The starting design is a 90-residue minibinder that lays its first and third helices against a DUF6036 domain-containing protein from the bacterial candidate phyla.

Target sequence: MNMFVKIFKVFNDAKVKYLVIGGVAVNLHGYPRFTGDLDVLLFLNKENLSRVDVVMKKLGYSERLPVSIMNLSDGEQVKKWVKEKNFKAFTFNPPEHELLQIDIVIEESLKFEQFYGKKLMKEFSGVKIPVVSLGDLIQMKKKTGRSKDEDDLQVLKHLSQL

Starting binder sequence: MSYEEYLEEIEKLQRKAQKTVFRRIEGLESNEEIKKEFQEIKKELQELKDEVSDDEDLRELKMLIEELLFILEYFIQNVAEAIEEERKKQ

The two are predicted to dock like this:
């Protein structure tokens, strides 16, 4: 089983509330390209984060920082980290023999319900995958301003006009 | 082949997949032909995967191929569903 499909299946089985964004979302919207990591938004309440904590330990993933994922449930502290420390992503490092990093994108996760309400459900190999809408994906890439995001943006804008 | 030569072949197949996606979107080919093109790309990627799988120095290339195979399998499934929907309308 491909590592992406394995992660989505495990998240779904544990009823994790998440949304696929970034490079994987670009692929699922119709532009095949390498990504090398998995970017998601999470609902940042204690219940959902507890499910993520359990799932990541089962998968052998570990927090990059010496800070538990559970700290993301304190919305005021997270807002301070975004503003004062430019905290963009909470990263999980893969176990040995895996290369796929998993990032929780923080600032957008503070607005999770906005993005989740517009999600598209994609299905692959019996696994349902909640994916950010094409319109929201375009807006997220405009905000980052990175070179690879500009390339993606050009392609995504073309796809949205069809 | 060297690491760089394998990487160039993998990237060529990625670009071929991208072109196939654009031809599908523009309606230039039937869904049956599009599916066949994706299947051909998948076959070539599988052959490259077999060539690199036993060499630890090429492990990163194996993982790149597996990522692209995941995406191609998704597109093949999507096109197959579109073909089936077309048949139901006939």
């Amino acid at each position: 089983m491909n590592m992406f499909v394995k992660i989505f299946k495990v998240f779904n089985d544990a009823k994790v509330k998440y949304l696929v964004i970034g490079g994987v979302a670009v692929n699922l919207h119709g532009y095949p390209r390498f990504t090398g990591d998995l970017d998601v938004l999470l609902f940042l309440n204690k219940e959902n984060l507890s499910r993520v904590d359990v799932v990541m330990k089962k998968l052998g993933y570990s927090e990059r920082l010496p800070v538990s994922i559970m700290n993301l449930s304190d919305g005021e502290q997270v807002k301070k980290w975004v503003k004062e420390k430019n905290f963009k992503a909470f990263t999980f490092n893969p176990p040995e023999h895996e290369l796929l990093q998993i990032d929780i994108v923080i600032e957008e996760s503070l607005k999770f319900e906005q993005f989740y309400g517009k999600k598209l459900m994609k299905e692959f190999s019996g696994v349902k995958i909640p994916v950010v809408s094409l319109g929201d994906l375009i807006q997220m890439k405009k905000k980052t301003g990175r070179s690879k995001d500009e390339d993606d943006l050009q392609v995504l804008k073309h796809l949205s006009q069809l | 082949m060297s690491y760089e030569e394998y990487l160039e072949e993998i990237e060529k197949l990625q670009r071929k997949a991208q072109k196939t996606v654009f031809r599908r979107i523009e309606g230039l080919e039937s869904n049956e032909e599009i599916k066949k093109e994706f299947q051909e790309i998948k076959k070539e990627l599988q052959e490259l995967k077999d060539e690199v799988s036993d060499d630890e120095d090429l492990r990163e290339l194996k993982m790149l191929i597996e990522e692209l195979l995941f995406i191609l399998e998704y597109f093949i499934q999507n096109v197959a569903e579109a073909i089936e929907e077309e048949r139901k309308k006939q």

The two helices meet over a target loop that presents P32 and F34. Binder residues A17, Q18, V21, I71 and F75 surround the proline, while I10, Q14, L64, E67 and L68 gather around the phenylalanine. Helix 3 extends to the target's L99 on one side and its strand residue F124 on the other. All structures and outcomes here are computed predictions, not laboratory measurements.

If the binder takes on M63F+E73V, both in helix 3, its engagement with the target will likely be preserved. The new ring at 63 reaches the target's G36 and L100 as well as L99, and valine rests against target F124 as glutamate did. The extra contacts bring no net advantage, and the starting design is retained.

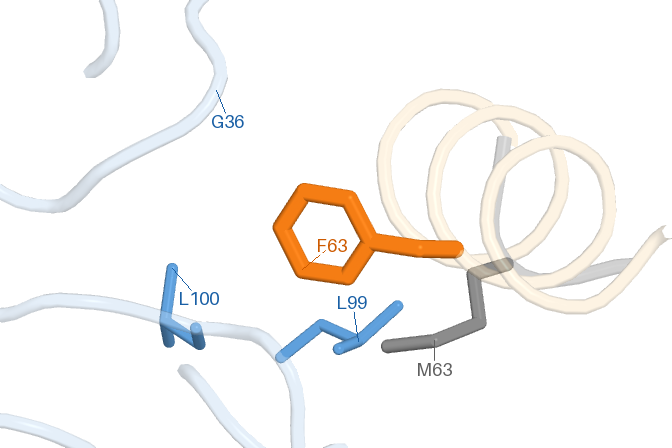
M63F, with the old side chain in gray, the new one in orange, and target residues G36, L99 and L100 in blue. The close-ups each come from a single predicted structure, whose polar contacts are dashed; a bond that most other predictions lack is treated as absent in the text.

The mutant F22V+Y74E shows a predicted loss of affinity. In the starting design, binder F22 lies against target V155, and binder Y74 against target L28 and F124. The mutant cannot be placed reliably. Shrinking one ring and exchanging the other for a charge could each cost nonpolar contact, but their shares cannot be separated.

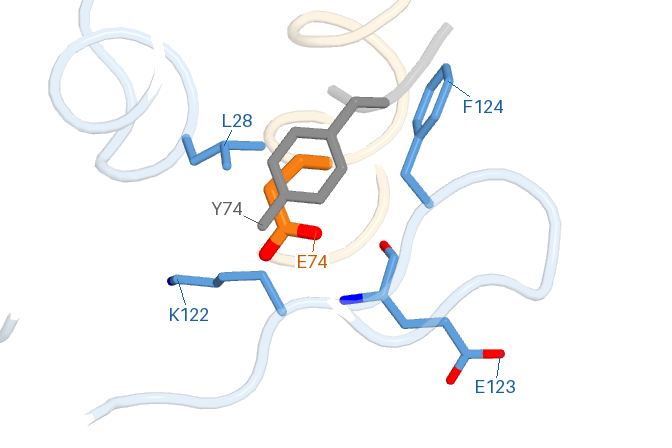
Y74E beside target residues L28, K122, E123 and F124.

I71A in the binder is predicted to leave binding much as it is. Isoleucine touches the target's N27 and P32, whereas alanine reaches only N27. Elsewhere, binder Y74 gains a hydrogen bond to target K122. The full bulk of isoleucine seems dispensable, but the replacement is not adopted.

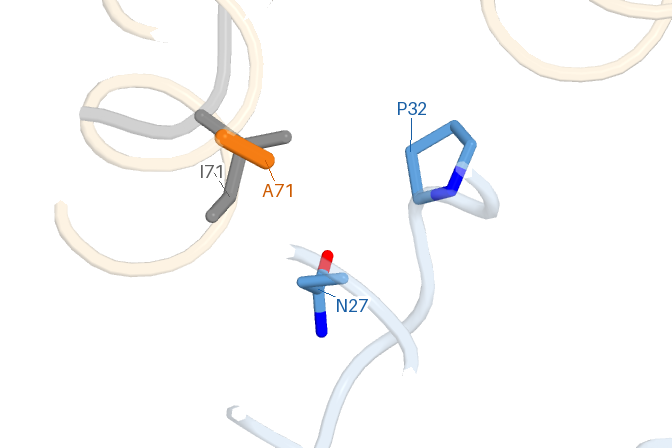
I71A with target residues N27 and P32.

If helix 1 takes on Q14W, engagement will likely be impaired. Glutamine lies along the target's R33 and F34 and forms a hydrogen bond to the F34 backbone. No trustworthy arrangement emerges for the mutant, so crowding of the loop by the large indole is only a possible explanation.

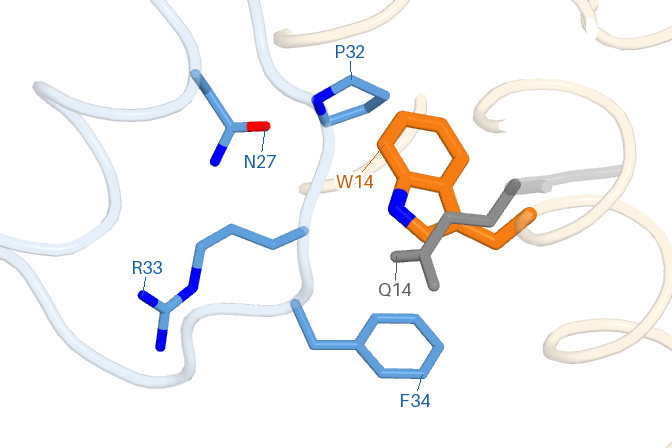
Q14W near target residues P32, R33 and F34.

The single mutant M63F gives a predicted gain in affinity and becomes the best design so far. Here phenylalanine, like methionine, touches only target L99, so no new partner explains the gain. A broad, rigid ring may simply cover the leucine better. The result suggests that E73V offset this benefit in the earlier pair.

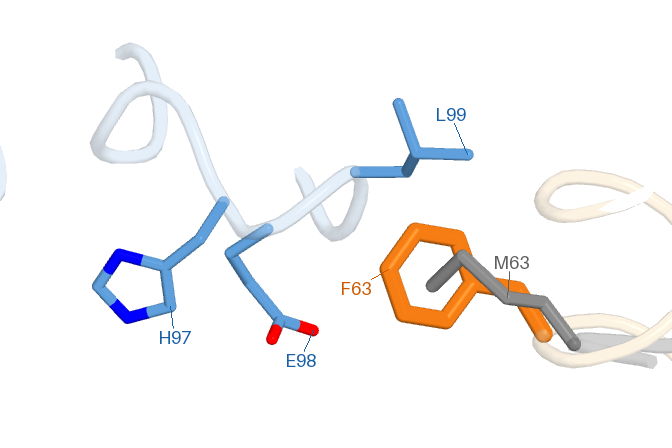
M63F beside target residues H97, E98 and L99.

Added to this design, E67D is predicted to weaken binding. Glutamate touches the target's F4, F34 and T35 and hydrogen-bonds to the backbone of T35 and G36. Aspartate keeps F4 and makes a hydrogen bond to T35, but loses the backbone bonds. Since the charge is unchanged, the shorter reach is the likely cause.

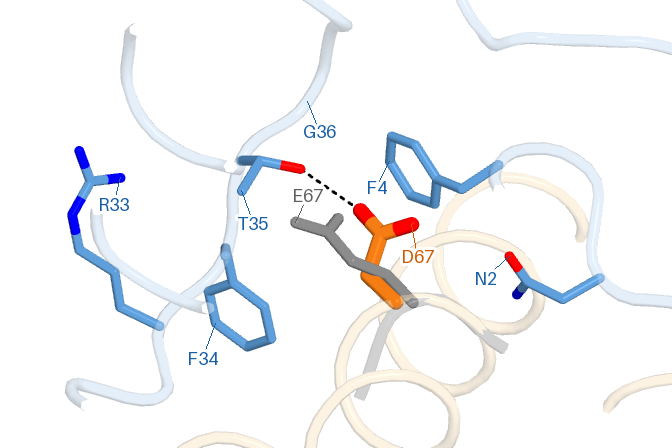
E67D among target residues F4, F34, T35 and G36.

With I71D, the binder's engagement will likely be severely impaired. The isoleucine sits against target N27 and P32, and the mutant has no dependable modelled position. Because alanine is tolerated here, lost bulk is an unlikely explanation. More probably, a carboxylate pays heavily for shedding water beside the nonpolar proline ring.

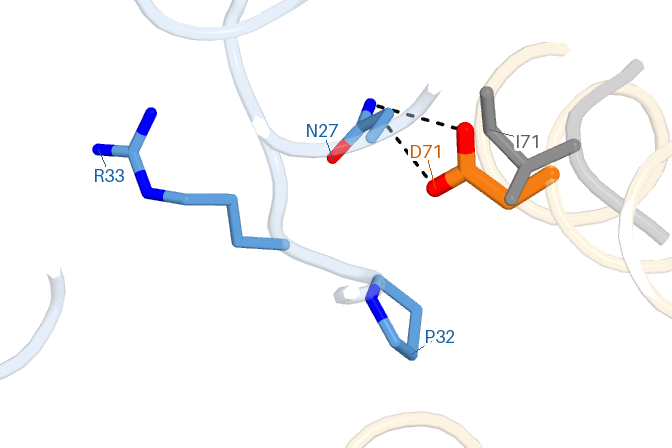
I71D with target residues N27, P32 and R33.

The mutant E60Y+E73S brings a predicted affinity gain, and both replacements are carried forward. Tyrosine only grazes target L99, which the glutamate at 60 lay against, and serine keeps the contact of position 73 with target F124. Binder L68 picks up target F34. These small shifts neither explain the gain clearly nor single out either replacement.

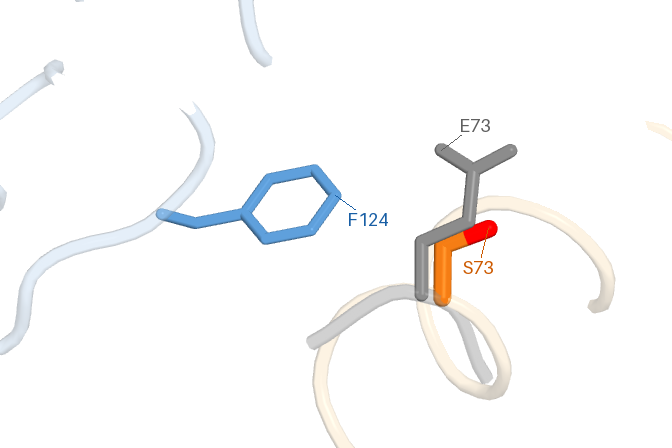
E73S next to target residue F124.

I25V+F63M in the binder is expected to weaken binding. In helix 1, the shorter valine keeps target L162 but loses L159. In helix 3, the ring at 63 now spans target G36, L99 and L100, and methionine retains only L99. Both replacements thin the nonpolar contact, in keeping with the earlier preference for phenylalanine, though either may contribute.

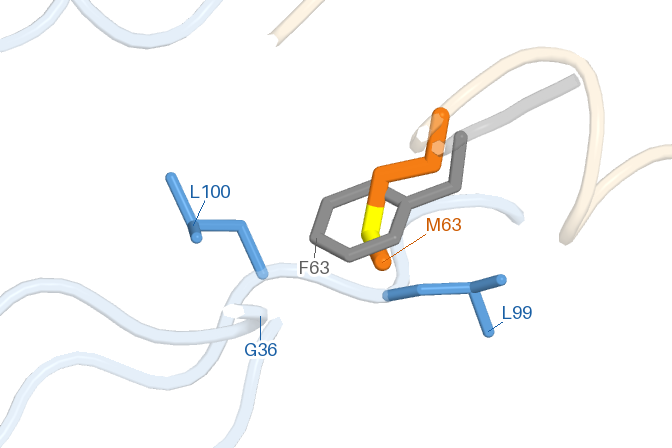
F63M beside target residues G36, L99 and L100.

If the binder takes on Y74H, its engagement will likely be greatly impaired. Tyrosine bridges the target's L28 and F124. Histidine stays with L28 and hydrogen-bonds to its backbone, but loses F124, as does binder Q77. The smaller, more polar ring apparently cannot hold this end of helix 3 against the target strand.

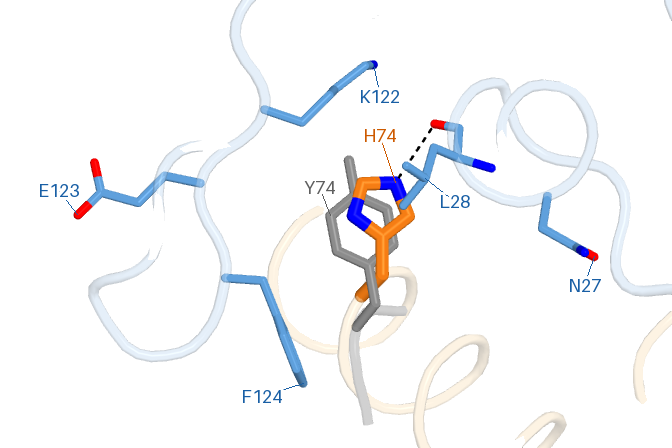
Y74H with target residues L28, K122 and F124.

The mutant E66Q+E67R carries a predicted loss of affinity. Position 66 gives up its backbone hydrogen bond to target N2 and scarcely meets that residue. Arginine touches target F4, F34 and L100 but lacks glutamate's bonds to the T35 and G36 backbone, while binder I10, Q14 and L68 all lose target F34. A looser hold on the loop is plausible, although neither replacement is tested alone.

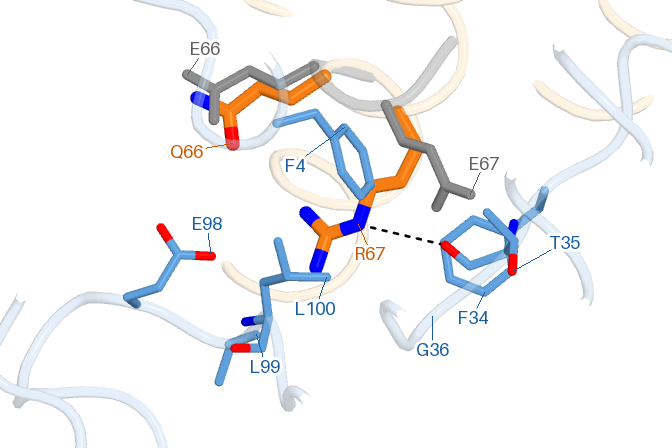
E67R and E66Q, with target residues including F4, F34, T35, G36 and L100.

F70Y in the binder leaves predicted binding about the same, and phenylalanine stays. Either ring nestles among the target's N2, F4, V5 and F124. The site seems to have room for the hydroxyl without offering it a useful partner.

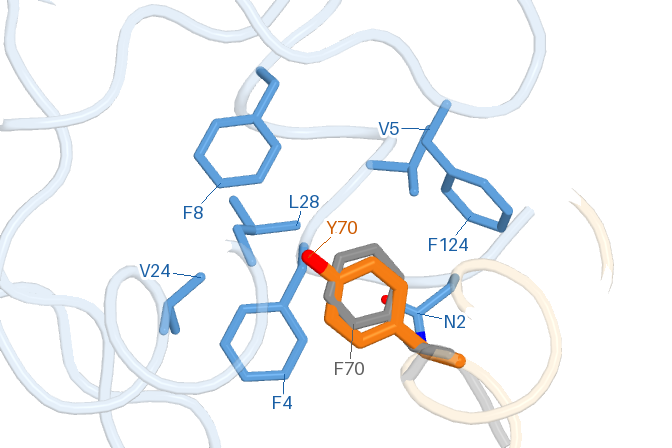
F70Y among target residues N2, F4, V5 and F124.

If V21I+F75H is introduced, engagement will likely be impaired. Isoleucine at 21 keeps valine's contact with target P32. Histidine at 75 retains target G30 and adds a hydrogen bond to the N27 backbone, but lets go of P32. The polar bond may be poor compensation for uncovering the proline, though the added bulk at 21 could also matter.

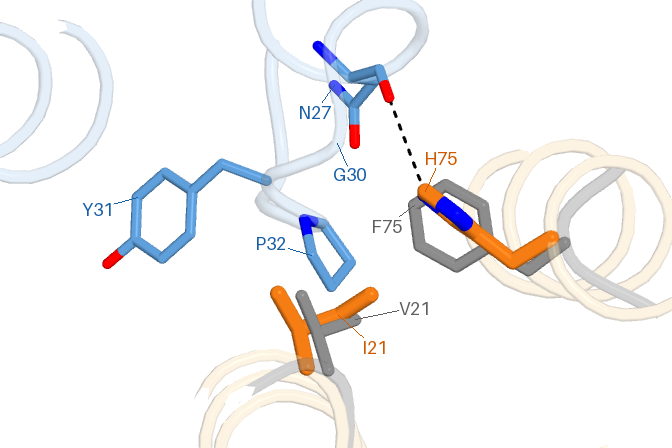
F75H and V21I with target residues N27, G30, Y31 and P32.

The mutant Y74D suffers a large predicted loss of affinity. Aspartate forms a salt bridge with target K122 but abandons L28 and F124. Binder Q77 loses its hold on target E123 and F124, and binder E67 its bond to target G36. As with histidine, a new polar interaction appears unable to replace the tyrosine's bridging ring.

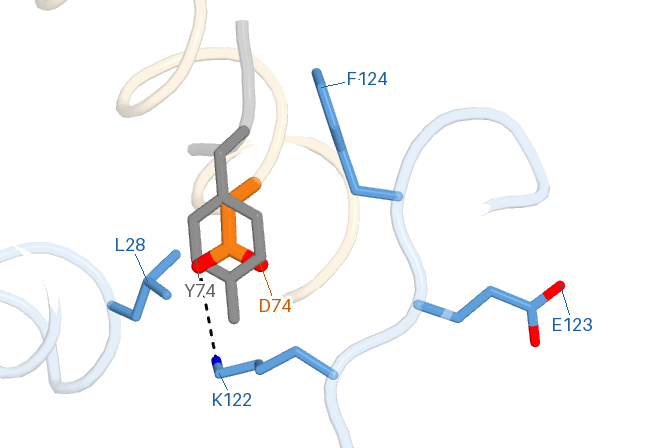
Y74D beside target residues L28, K122, E123 and F124.

Q77L in the binder is predicted to weaken binding. Leucine still touches target F124, but cannot reproduce glutamine's hydrogen bonds to the backbone of target E123 and S125. The available backbone groups here probably suit an amide better than a hydrocarbon.

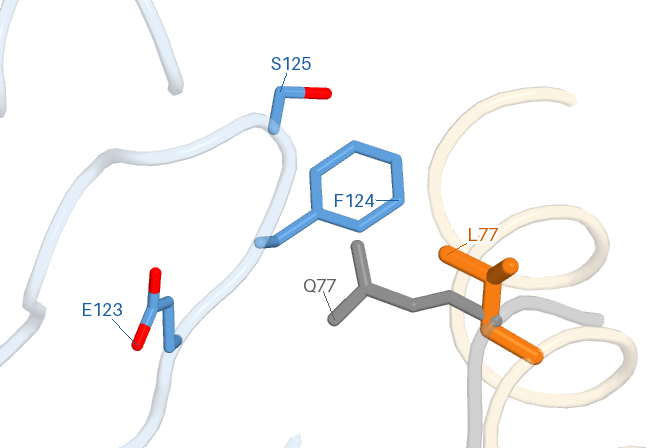
Q77L alongside target residues E123, F124 and S125.

If the binder takes on R59M+E66M, its engagement will likely be enhanced. Arginine only brushes the target's H97, E98 and L99, whereas methionine settles against H97 and L99. At 66, methionine keeps the backbone hydrogen bond to target N2 and adds packing against N2 and M3. Binder F63 also reaches that M3. The pair seems to widen the nonpolar patch around F63, and both replacements join the best design so far.

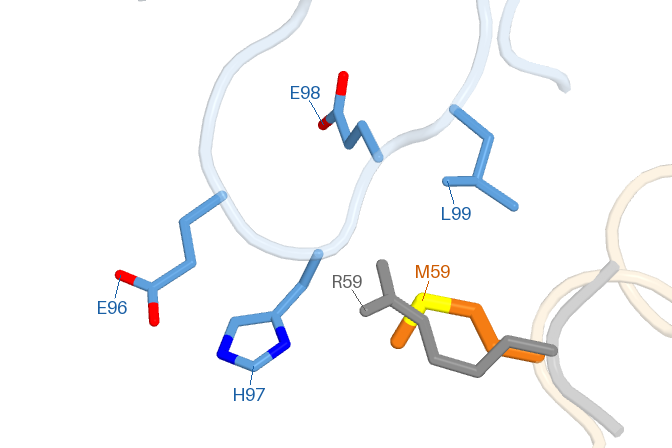
R59M near target residues H97, E98 and L99.

The mutant E67H yields a predicted affinity gain and is kept. Histidine preserves the contacts with target F4 and F34 and the bond to the T35 backbone. It loses the bond to target G36, but packs against T35 and hydrogen-bonds to N27. Target F34 gains binder F63 while losing I10, Q14 and L68. Negative charge thus seems unnecessary at 67. What glutamate and histidine share, and aspartate and arginine lack, is the bond to the T35 backbone.

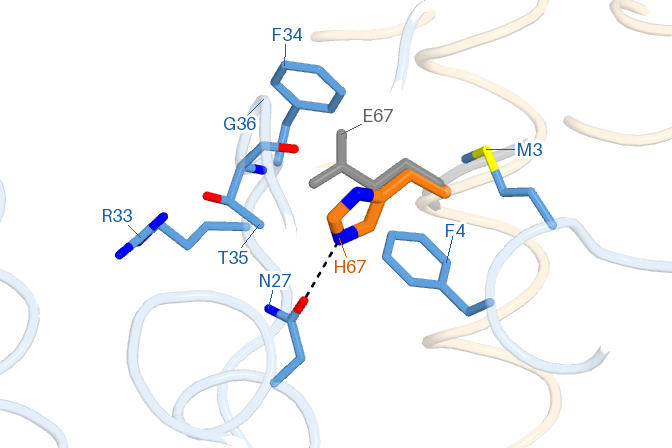
E67H among target residues F4, N27, F34, T35 and G36.

Q14M+F75L in the binder is predicted to strengthen binding, and both replacements are adopted. Methionine gives up glutamine's hydrogen bond to the target's F34 backbone but extends its packing from R33 to P32 and F34. Leucine loses target Y31 while keeping G30 and P32. Binder I10 and L68 return to target F34 as F63 leaves it. Better nonpolar coverage of the loop may explain the gain, which belongs to the pair.

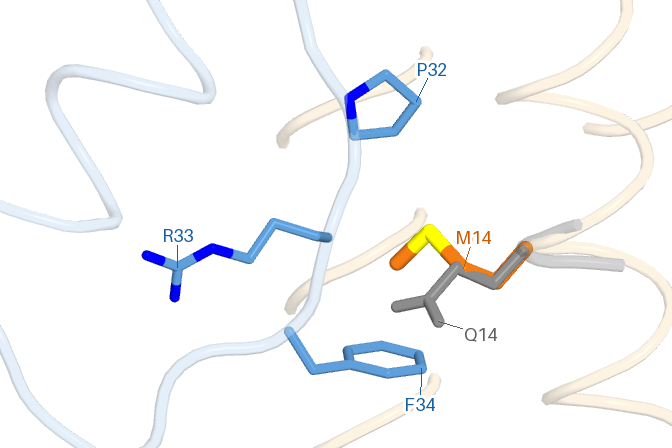
Q14M with target residues P32, R33 and F34.

The best design overall carries Q14M+R59M+E60Y+M63F+E66M+E67H+E73S+F75L. Its predicted binding is far better than that of the starting design, and its interface is modelled with confidence.

Final binder sequence: MSYEEYLEEIEKLMRKAQKTVFRRIEGLESNEEIKKEFQEIKKELQELKDEVSDDEDLMYLKFLIMHLLFILSYLIQNVAEAIEEERKKQ

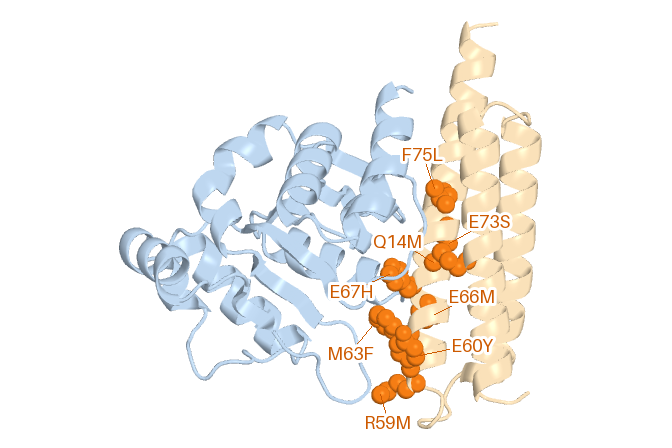
The whole final complex, with the target in pale blue, the binder in pale orange, and side chains that differ from the start as orange spheres.

Against this target, the predictions favor a largely nonpolar cradle for the loop bearing P32 and F34, built from binder positions 10, 14, 17, 21, 64, 68, 71 and 75. Methionine at 14 and leucine at 75 do well together, and position 71 accepts alanine as well as isoleucine. Toward the target's L99 and M3, they favor phenylalanine at binder position 63, flanked by the methionine pair at 59 and 66. Tyrosine at 60 and serine at 73 help jointly, for unclear reasons. Toward target F124, either phenylalanine or tyrosine serves at binder position 70, while 74 calls for the tyrosine that also reaches target L28.

Polar side chains are favored at particular points along the target backbone: histidine at 67 for T35, and glutamine at 77 for E123. The predictions argue most strongly against aspartate at 71 and against aspartate or histidine at 74. They also disfavor tryptophan at 14, leucine at 77, and side chains at 67 that miss the T35 backbone. In these mutants, a new hydrogen bond or salt bridge does not rescue predicted binding when it comes at the price of packing against the target's P32 or F124.